Substitutions in an antibody Fv modelled against a DUF6573 family protein

The target is a DUF6573 family protein from Paenibacillus alvei.

Target sequence: MSNNKLEEIYGKVIHSYSRAESIADGSLIDVSEMAREAGFKLPVAMTRAVWGEYIVPSDEDMKLGQSVEGRLWDTLSVMFASARCCSRSEMSFSVVFVIDGNSPLKKLKAIIGPGDKFEPVLTVMMPEEE

Starting Fv, with VH and VL each numbered sequentially: VH: EVQLQQSGPELVKPGASVKMSCKASGYTFTKSLMHWVKQKPGQGLEWIGYIDIESGITKYNEKFKGKATLTSDKSSSTAYMELSSLTSEDSAVYYCARLRAGGYWGQGTLVTVSA VL: DIVMTQSPATLSVTPGDRVSLSCRASQSIELLLHWYRQKSHESPRLLIKYASELESGIPSRFSGSGSGSDFTLSINSVEPEDVGVYYCQNGYPSSLTFGSGTKLEIK

Folding the sequences together gives this model.
């Protein structure tokens, strides 16, 4: 590879591993449609970790009435209510989830940062992520 | 505008069944839960259960398992509740409600169980 | 199950009084608490969502406060039209519950 091609490859990968690519490969799940209904004016996505751990119910929890739609709405509505009290670009909030017949309170983190065109976007993640 | 239009009042005999309807408009019917709530005369609100319209997943208050059955028809944007083996304890107003993004309630269906 | 406890059961007041209605959840529900008023022979009507956000069209004499497990609905100057039963609601759809209600009466 020429030096120019190496710079192009590594530079482009660093600059162009984008939010759009993260959504396309499933590293982020776009939830902007429901988030807009909850009152958000920004694009909203969740990390794969949050999606898999909390939003998608186990088969057993589905038998107890849990659904992706219900859990996603619970999360987004709590986040919206919590955001009214916070002006920072990073916020912690807690959501009650029905898991294994219990109602544990689970902590999540939301960060506002630049999107691919430097527009403000919101990402929901586990407290230890990023 | 969100609207929930419920079917008219029912006068039924003990032991019978009744099926009531809740027609939704003004939102995407399949992307929401539909809740059902019982209210006996002069008493408080009692949650019966919900149906997730998209998946068909239902959840019932344990008190109403075997009493209430929740279904829906996506093509007509209509949710249904059937009450079986009616007794005088089932005489009440029954509401459907969309509780996401604003708390919208139907007008109620009065069920009277009379010998 | 999240149990919602309201007090008092009945509140008799004179027009112009400031009143406060209490609602407690058996575990933290953060800010996901909604308040409804039901007038005689009507469906419940949403007054306050997310503990403190006034619903469109609701008079500014209504306000809500609290977070976690303790919540309050306040009416800073009661009017005769405020008669009815007030319910708090745990706003989690997957574990939805209502309080028993507070009946507001005018003397």
């Amino acid at each position: 590879m020429s030096n120019n091609k190496l710079e192009e490859i590594y530079g482009k990968v660093i600059h162009s591993y984008s939010r759009a690519e993260s959504i396309a490969d499933g590293s982020l799940i776009d939830v902007s449609e429901m988030a807009r209904e909850a009152g958000f004016k920004l694009p909203v996505a969740m990390t794969r970790a949050v999606w898999g751990e909390y939003i998608v119910p186990s088969d057993e929890d589905m038998k107890l009435g849990q659904s992706v739609e219900g859990r996603l709405w619970d999360t987004l509505s709590v986040m919206f209510a919590s955001a009214r009290c916070c002006s920072r670009s990073e916020m912690s909030f807690s959501v009650v989830f029905v898991i294994d017949g219990n109602s544990p309170l689970k902590k999540l983190k939301a960060i506002i940062g630049p999107g691919d065109k430097f527009e403000p976007v919101l990402t929901v993640m586990m407290p230890e992520e990023e | 505008e969100v609207q929930l239009q419920q079917s008219g009042p029912e006068l039924v005999k003990p032991g019978a069944s009744v099926k009531m309807s809740c027609k939704a408009s003004g939102y995407t019917f399949t992307k929401s839960l539909m809740h059902w709530v019982k209210q006996k005369p002069g008493q408080g609100l009692e949650w019966i259960g919900y149906i997730d319209i998209e998946s068909g997943i239902t959840k019932y208050n344990e008190k109403f398992k075997g009493k209430a059955t929740l279904t829906s028809d996506k093509s007509s944007s209509t949710a249904y509740m059937e009450l079986s083996s009616l007794t005088s304890e089932d005489s009440a107003v029954y509401y459907c409600a969309r509780l996401r993004a604003g708390g919208y309630w139907g007008q109620g269906t009065l069920v009277t169980v009379s010998a | 199950d999240i149990v919602m406890t309201q007090s008092p059961a009945t509140l008799s007041v004179t027009p112009g009084d400031r009143v406060s209605l209490s609602c407690r959840a058996s575990q933290s529900i953060e800010l996901l608490l909604h308040w409804y008023r039901q007038k005689s022979h009507e469906s419940p009507r949403l007054l306050i969502k997310y503990a403190s956000e006034l619903e469109s069209g609701i008079p500014s004499r209504f306000s809500g406060s609290g977070s976690g497990s303790d919540f309050t609905l306040s009416i800073n100057s009661v009017e005769p039209e405020d008669v009815g039963v007030y319910y708090c609601q745990n706003g989690y759809p997957s574990s939805l519950t209502f309080g028993s209600g507070t009946k507001l009466e005018i003397k």

All structures and effects described here are predictions, and none rests on a binding measurement.

Variant 1. VL S94V replaces a CDR-L3 serine that hydrogen-bonds to target D74. Predicted binding is unchanged. The valine gives up that bond and rests against target V98, so a nonpolar contact may compensate for a polar one. The starting Fv remains the template.

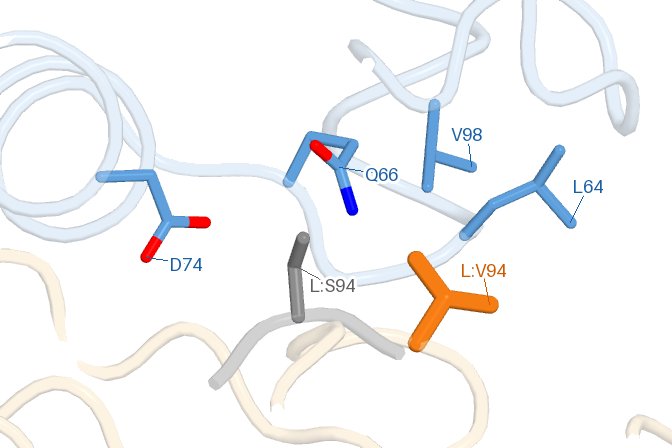
VL S94V near target D74 and V98, with the old side chain in gray, the new one in orange and target residues in blue. Each close-up shows one of several predicted models, with close polar atoms joined by dashes; the text follows the consensus of the predictions, so the two can differ.

Variant 2. VH K59Y alters a CDR-H2 lysine that only grazes target L64, G65 and Q66. The substitution is predicted to be deleterious and is dropped. The tyrosine lies against target L64 and G65, but VH I57 loses contact with target S67. The ring may gain its place at its neighbor's expense.

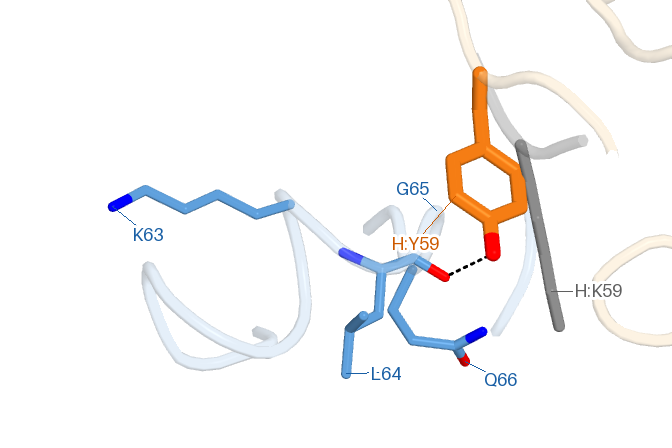
VH K59Y beside target L64, G65 and Q66.

Variant 3. VL S52G removes a CDR-L2 side chain in marginal contact with target R84. The effect is predicted to be neutral, and the template stands. Glycine makes no stable contact, suggesting that the serine contributes little.

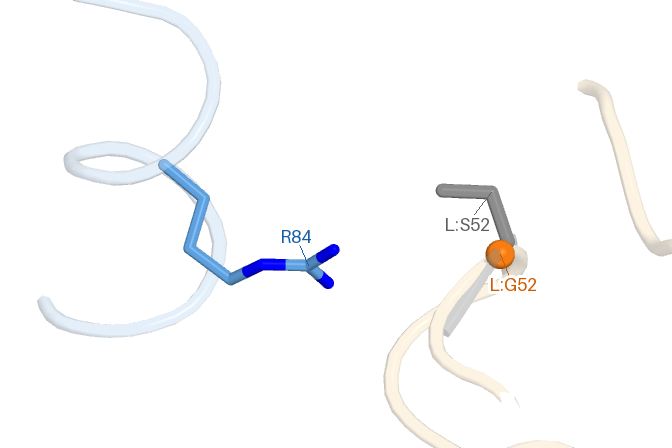
VL S52G near target R84.

Variant 4. VH Y50H replaces a CDR-H2 tyrosine hydrogen-bonded to the backbone of target G65. Predicted affinity holds level, and the tyrosine stays. The shorter histidine only brushes target G65, so this bond appears dispensable.

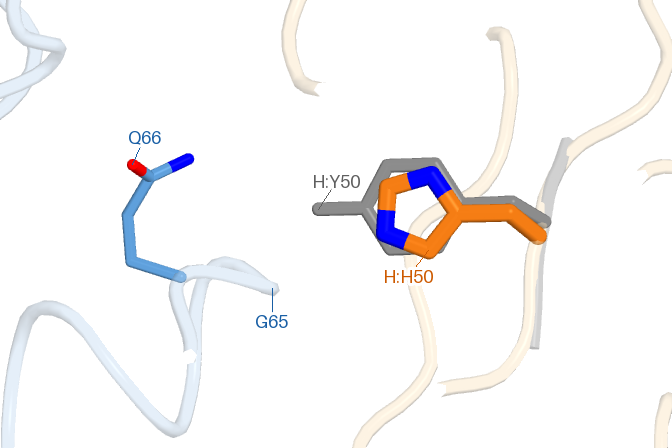
VH Y50H beside target G65 and Q66.

Variant 5. VH E54K in CDR-H2 is paired with VL S95Y in CDR-L3. The glutamate has no stable target contact, and the serine skims target V98. This variant is superior by the score and becomes the template. The lysine just reaches target E69, while the tyrosine has no persistent partner. Reversing the charge near an acidic residue could help, but neither substitution can be credited separately.

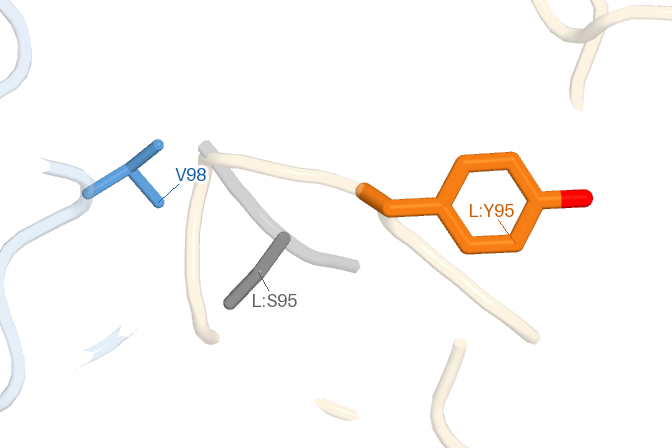
VL S95Y near target V98.

Variant 6. VH L33I changes a CDR-H1 leucine at the fringe of target S67. Predicted affinity increases, and the substitution is carried forward. Isoleucine touches target S67 and G70 only lightly, but across the interface VL Y95 gains a hydrogen bond to target S103. The branched side chain may adjust how the Fv sits; its own contacts do not explain the gain.

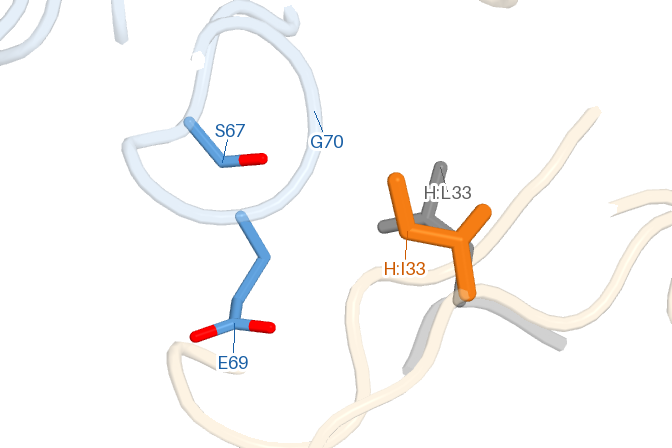
VH L33I near target S67, E69 and G70.

Variant 7. VL Y95R replaces the tyrosine, which now lies against target V96, V98 and S103 and hydrogen-bonds to the last. Predicted binding is about the same, so the template is retained. Arginine keeps the bond but loses the packing, and VH A101 parts from target W73. An aromatic ring seems unnecessary at VL 95.

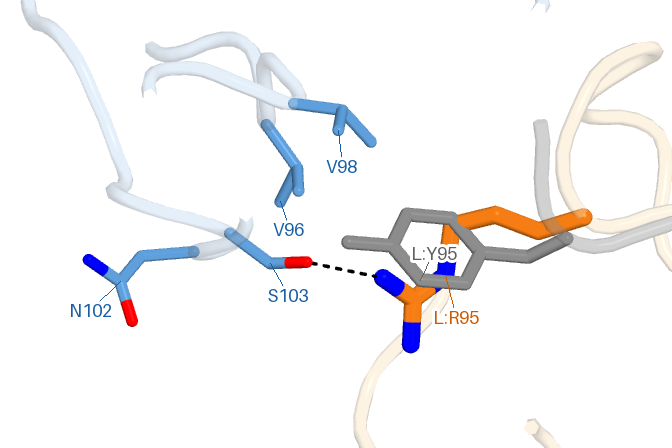
VL Y95R among target V96, V98 and S103.

Variant 8. VH I57Y is combined with VL S94Y. The isoleucine covers target M62, G65 and S67, and in this template the serine hydrogen-bonds to target Q66. By the model, the variant is much less likely to bind, and both substitutions are discarded. VH Y57 touches target G65 and bonds to its backbone but leaves M62 and S67, while VL Y94 meets target G70 and W73. VL Q27 and E30 gain contacts, whereas VH D52, VL P93 and VL Y95 lose some. The larger rings may force the interface to shift, though either could be responsible.

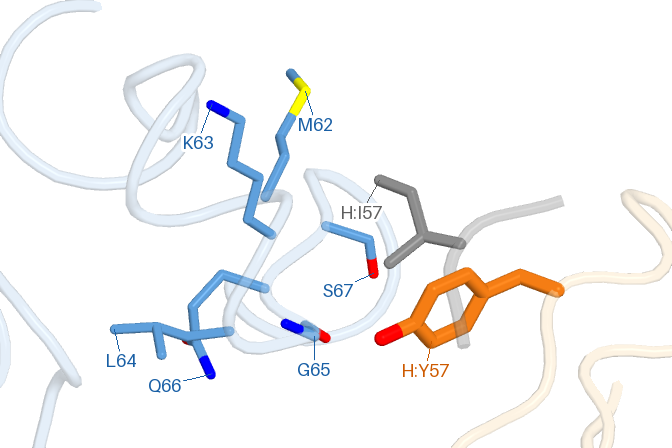
VH I57Y beside target M62, G65 and S67.

Variant 9. VL L32I alters a CDR-L1 leucine seated against helical target residues S77 and V78. The substitution is predicted to be neutral and is not adopted. Isoleucine holds the same partners, while CDR-L3 trades some contacts for others and VH A101 leaves target W73. Either aliphatic shape appears to suit this patch.

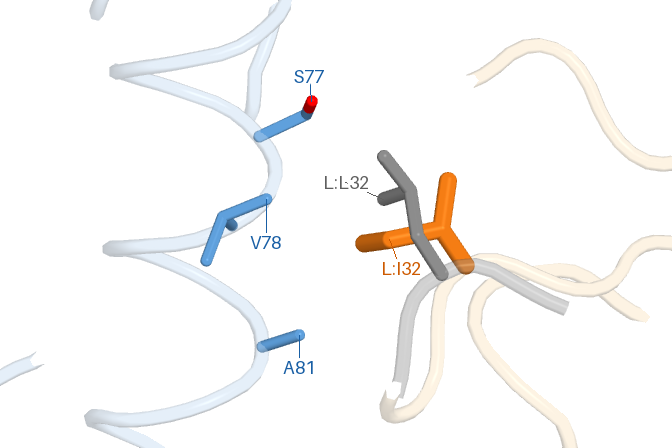
VL L32I against target S77 and V78.

Variant 10. VL L54S changes a CDR-L2 residue with no stable target contact. Predicted binding is unchanged, as is the template. Serine also stays clear of the target. VL Y95 loses its hydrogen bond to target S103, which suggests that this bond matters little.

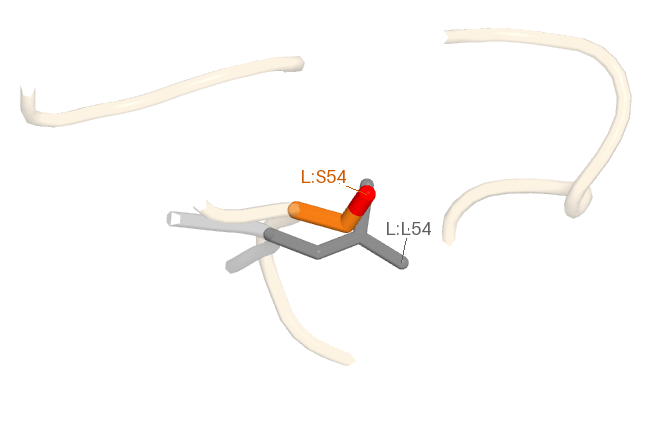
VL L54S, with no target residue close enough to be drawn.

Variant 11. VH Y50F removes the hydroxyl that bonds to target G65, and VL Y92R replaces a CDR-L3 tyrosine that spans target D74, V78 and V96 and bonds to the V96 backbone. The pair is inferior by the score and is set aside. Phenylalanine only grazes target G65, and arginine retains just the packing with target V96. VL Y50 gains a bond to the backbone of target A38, but VH A101 and VL Y95 lose contacts. Since variant 4 tolerates losing the G65 bond, VL Y92R is the likelier cause, although it is not isolated.

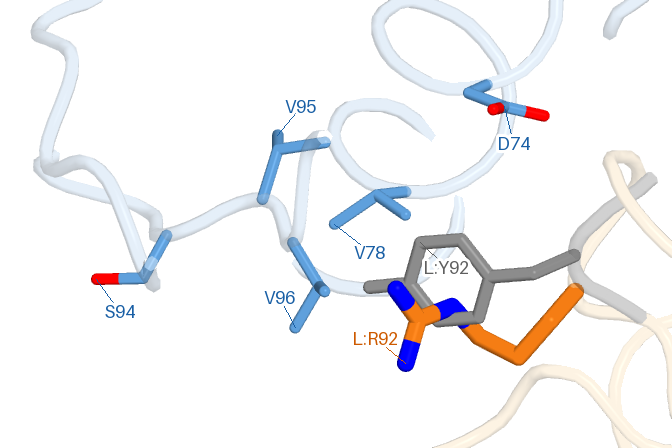
VL Y92R near target D74, V78 and V96.

Variant 12. VL E30D shortens a CDR-L1 glutamate that brushes target S94 and L105, while VL Y92K replaces the tyrosine lying across target D74, V78 and V96. Predicted affinity decreases, and neither is kept. Aspartate has no stable contact, and lysine touches only target V96, without the backbone bond. VH A101, VL L32 and VL Y95 also lose contacts. Together with variant 11, this suggests that a flexible cation cannot replace a ring bridging the target's helix and strand, even with target D74 nearby.

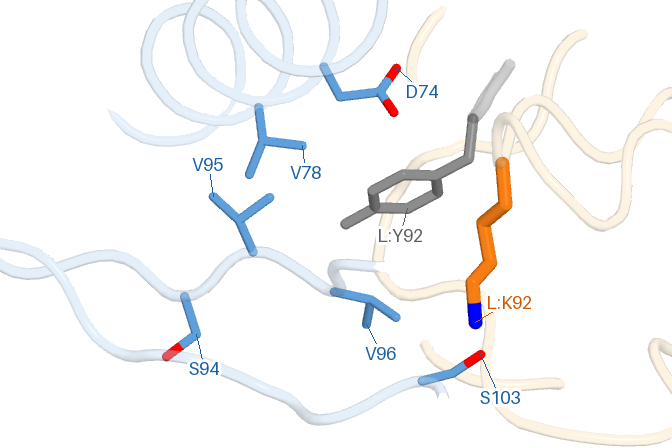
VL Y92K near target D74, V78 and V96.

Variant 13. VL P93I replaces a CDR-L3 proline resting on target W73 and D74. The substitution is predicted to be beneficial and enters the template. Isoleucine fits against target G70 and W73, and the backbones of VL I93 and S94 both hydrogen-bond to target D74. VH K59 settles onto target G65, while VL Y95 loses its bond to target S103. Proline lacks an amide hydrogen, so replacing it probably lets the loop engage the aspartate while keeping a nonpolar side chain against the tryptophan.

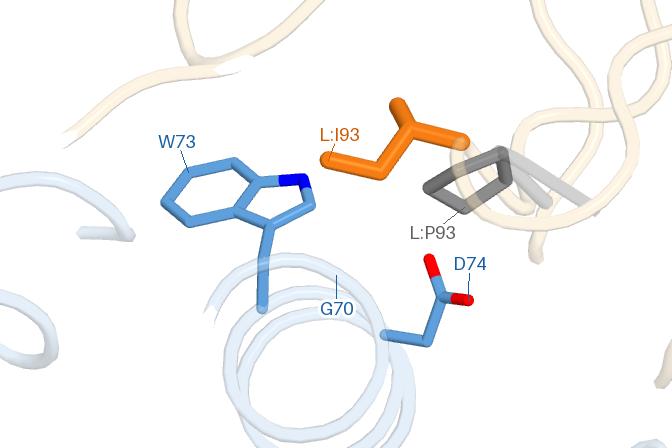
VL P93I beside target G70, W73 and D74.

Variant 14. VH L99F in CDR-H3 accompanies VL Y95L. The leucine has no stable target contact; the tyrosine touches target V96 and V98 and bonds to the V96 backbone. Predicted binding is improved, and both substitutions are carried forward. VH F99 remains off the target, and VL L95 touches only target V98. Elsewhere, VH K54 forms a salt bridge with target E69, and VH R100 gains contact with target M34. The benefit may therefore be indirect, and it cannot be assigned to either substitution.

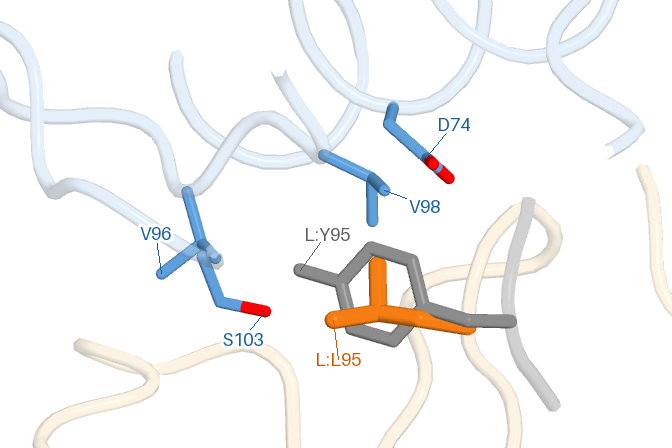
VL Y95L near target V96 and V98.

Variant 15. VL E30F replaces a glutamate now lying against target V78 and S94, and VL I93S replaces the isoleucine on target G70 and W73. The model rates this variant less likely to bind, so the template stands. Phenylalanine adds contact with target F93. Serine keeps target G70 and the backbone bond to target D74, and adds a side-chain bond there, but loses target W73. VL L31, E53 and S94 gain contacts as VH K59, VL L32 and VL Y50 lose them. Uncovering the tryptophan is a plausible cost, although the phenylalanine may also displace the light chain.

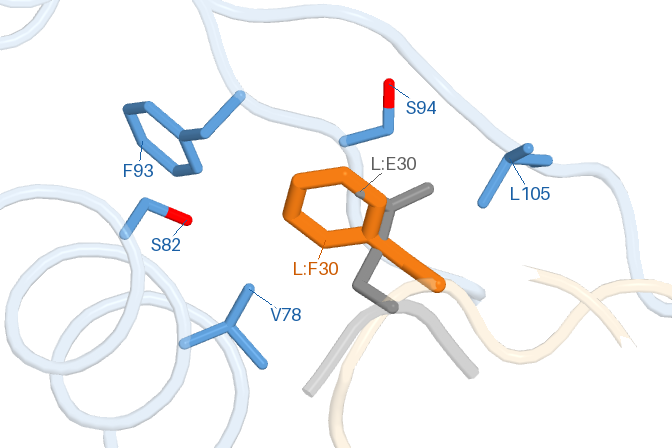
VL E30F near target V78, F93 and S94.

Variant 14 is the best design overall. It carries VH L33I, E54K and L99F with VL P93I and S95L. It is far superior to the starting Fv by the score, and its interface is predicted with confidence.

Final Fv: VH: EVQLQQSGPELVKPGASVKMSCKASGYTFTKSIMHWVKQKPGQGLEWIGYIDIKSGITKYNEKFKGKATLTSDKSSSTAYMELSSLTSEDSAVYYCARFRAGGYWGQGTLVTVSA VL: DIVMTQSPATLSVTPGDRVSLSCRASQSIELLLHWYRQKSHESPRLLIKYASELESGIPSRFSGSGSGSDFTLSINSVEPEDVGVYYCQNGYISLLTFGSGTKLEIK

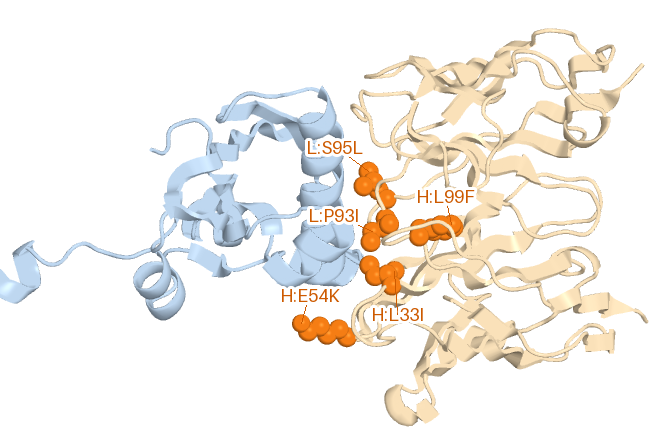
The final complex, with the target in pale blue, the Fv in pale orange and side chains that differ from the start as orange spheres.

Against this target, the predictions favor a binder that covers the helical face from G70 to A81 with nonpolar side chains and meets the surrounding charges with opposite ones. At the center, they favor isoleucine over proline at VL 93, covering target W73 with a backbone free to bond to target D74. Tyrosine appears to suit VL 92, between target V78 and V96, and leucine or isoleucine serves at VL 32.

VH K31, R98 and R100 pair with the acidic target residues E33, E37 and E69, while VL E53 and Y50 engage target R84 and the neighboring helix surface. None of these binder residues is varied, so their importance is inferred from the structures. Around target M62 to E69, the favored design has VH I33, I57 and K59, with VH K54 supplying a further positive charge. VH F99 and VL L95 are supported only as a pair.

The predictions disfavor tyrosine at VH 59 and, most strongly, tyrosines at VH 57 and VL 94 together. They also disfavor both combinations with a cation at VL 92, and the pairing of VL E30F with I93S. Added bulk or an extra hydrogen bond offers no predicted advantage in these variants, where existing packing is lost.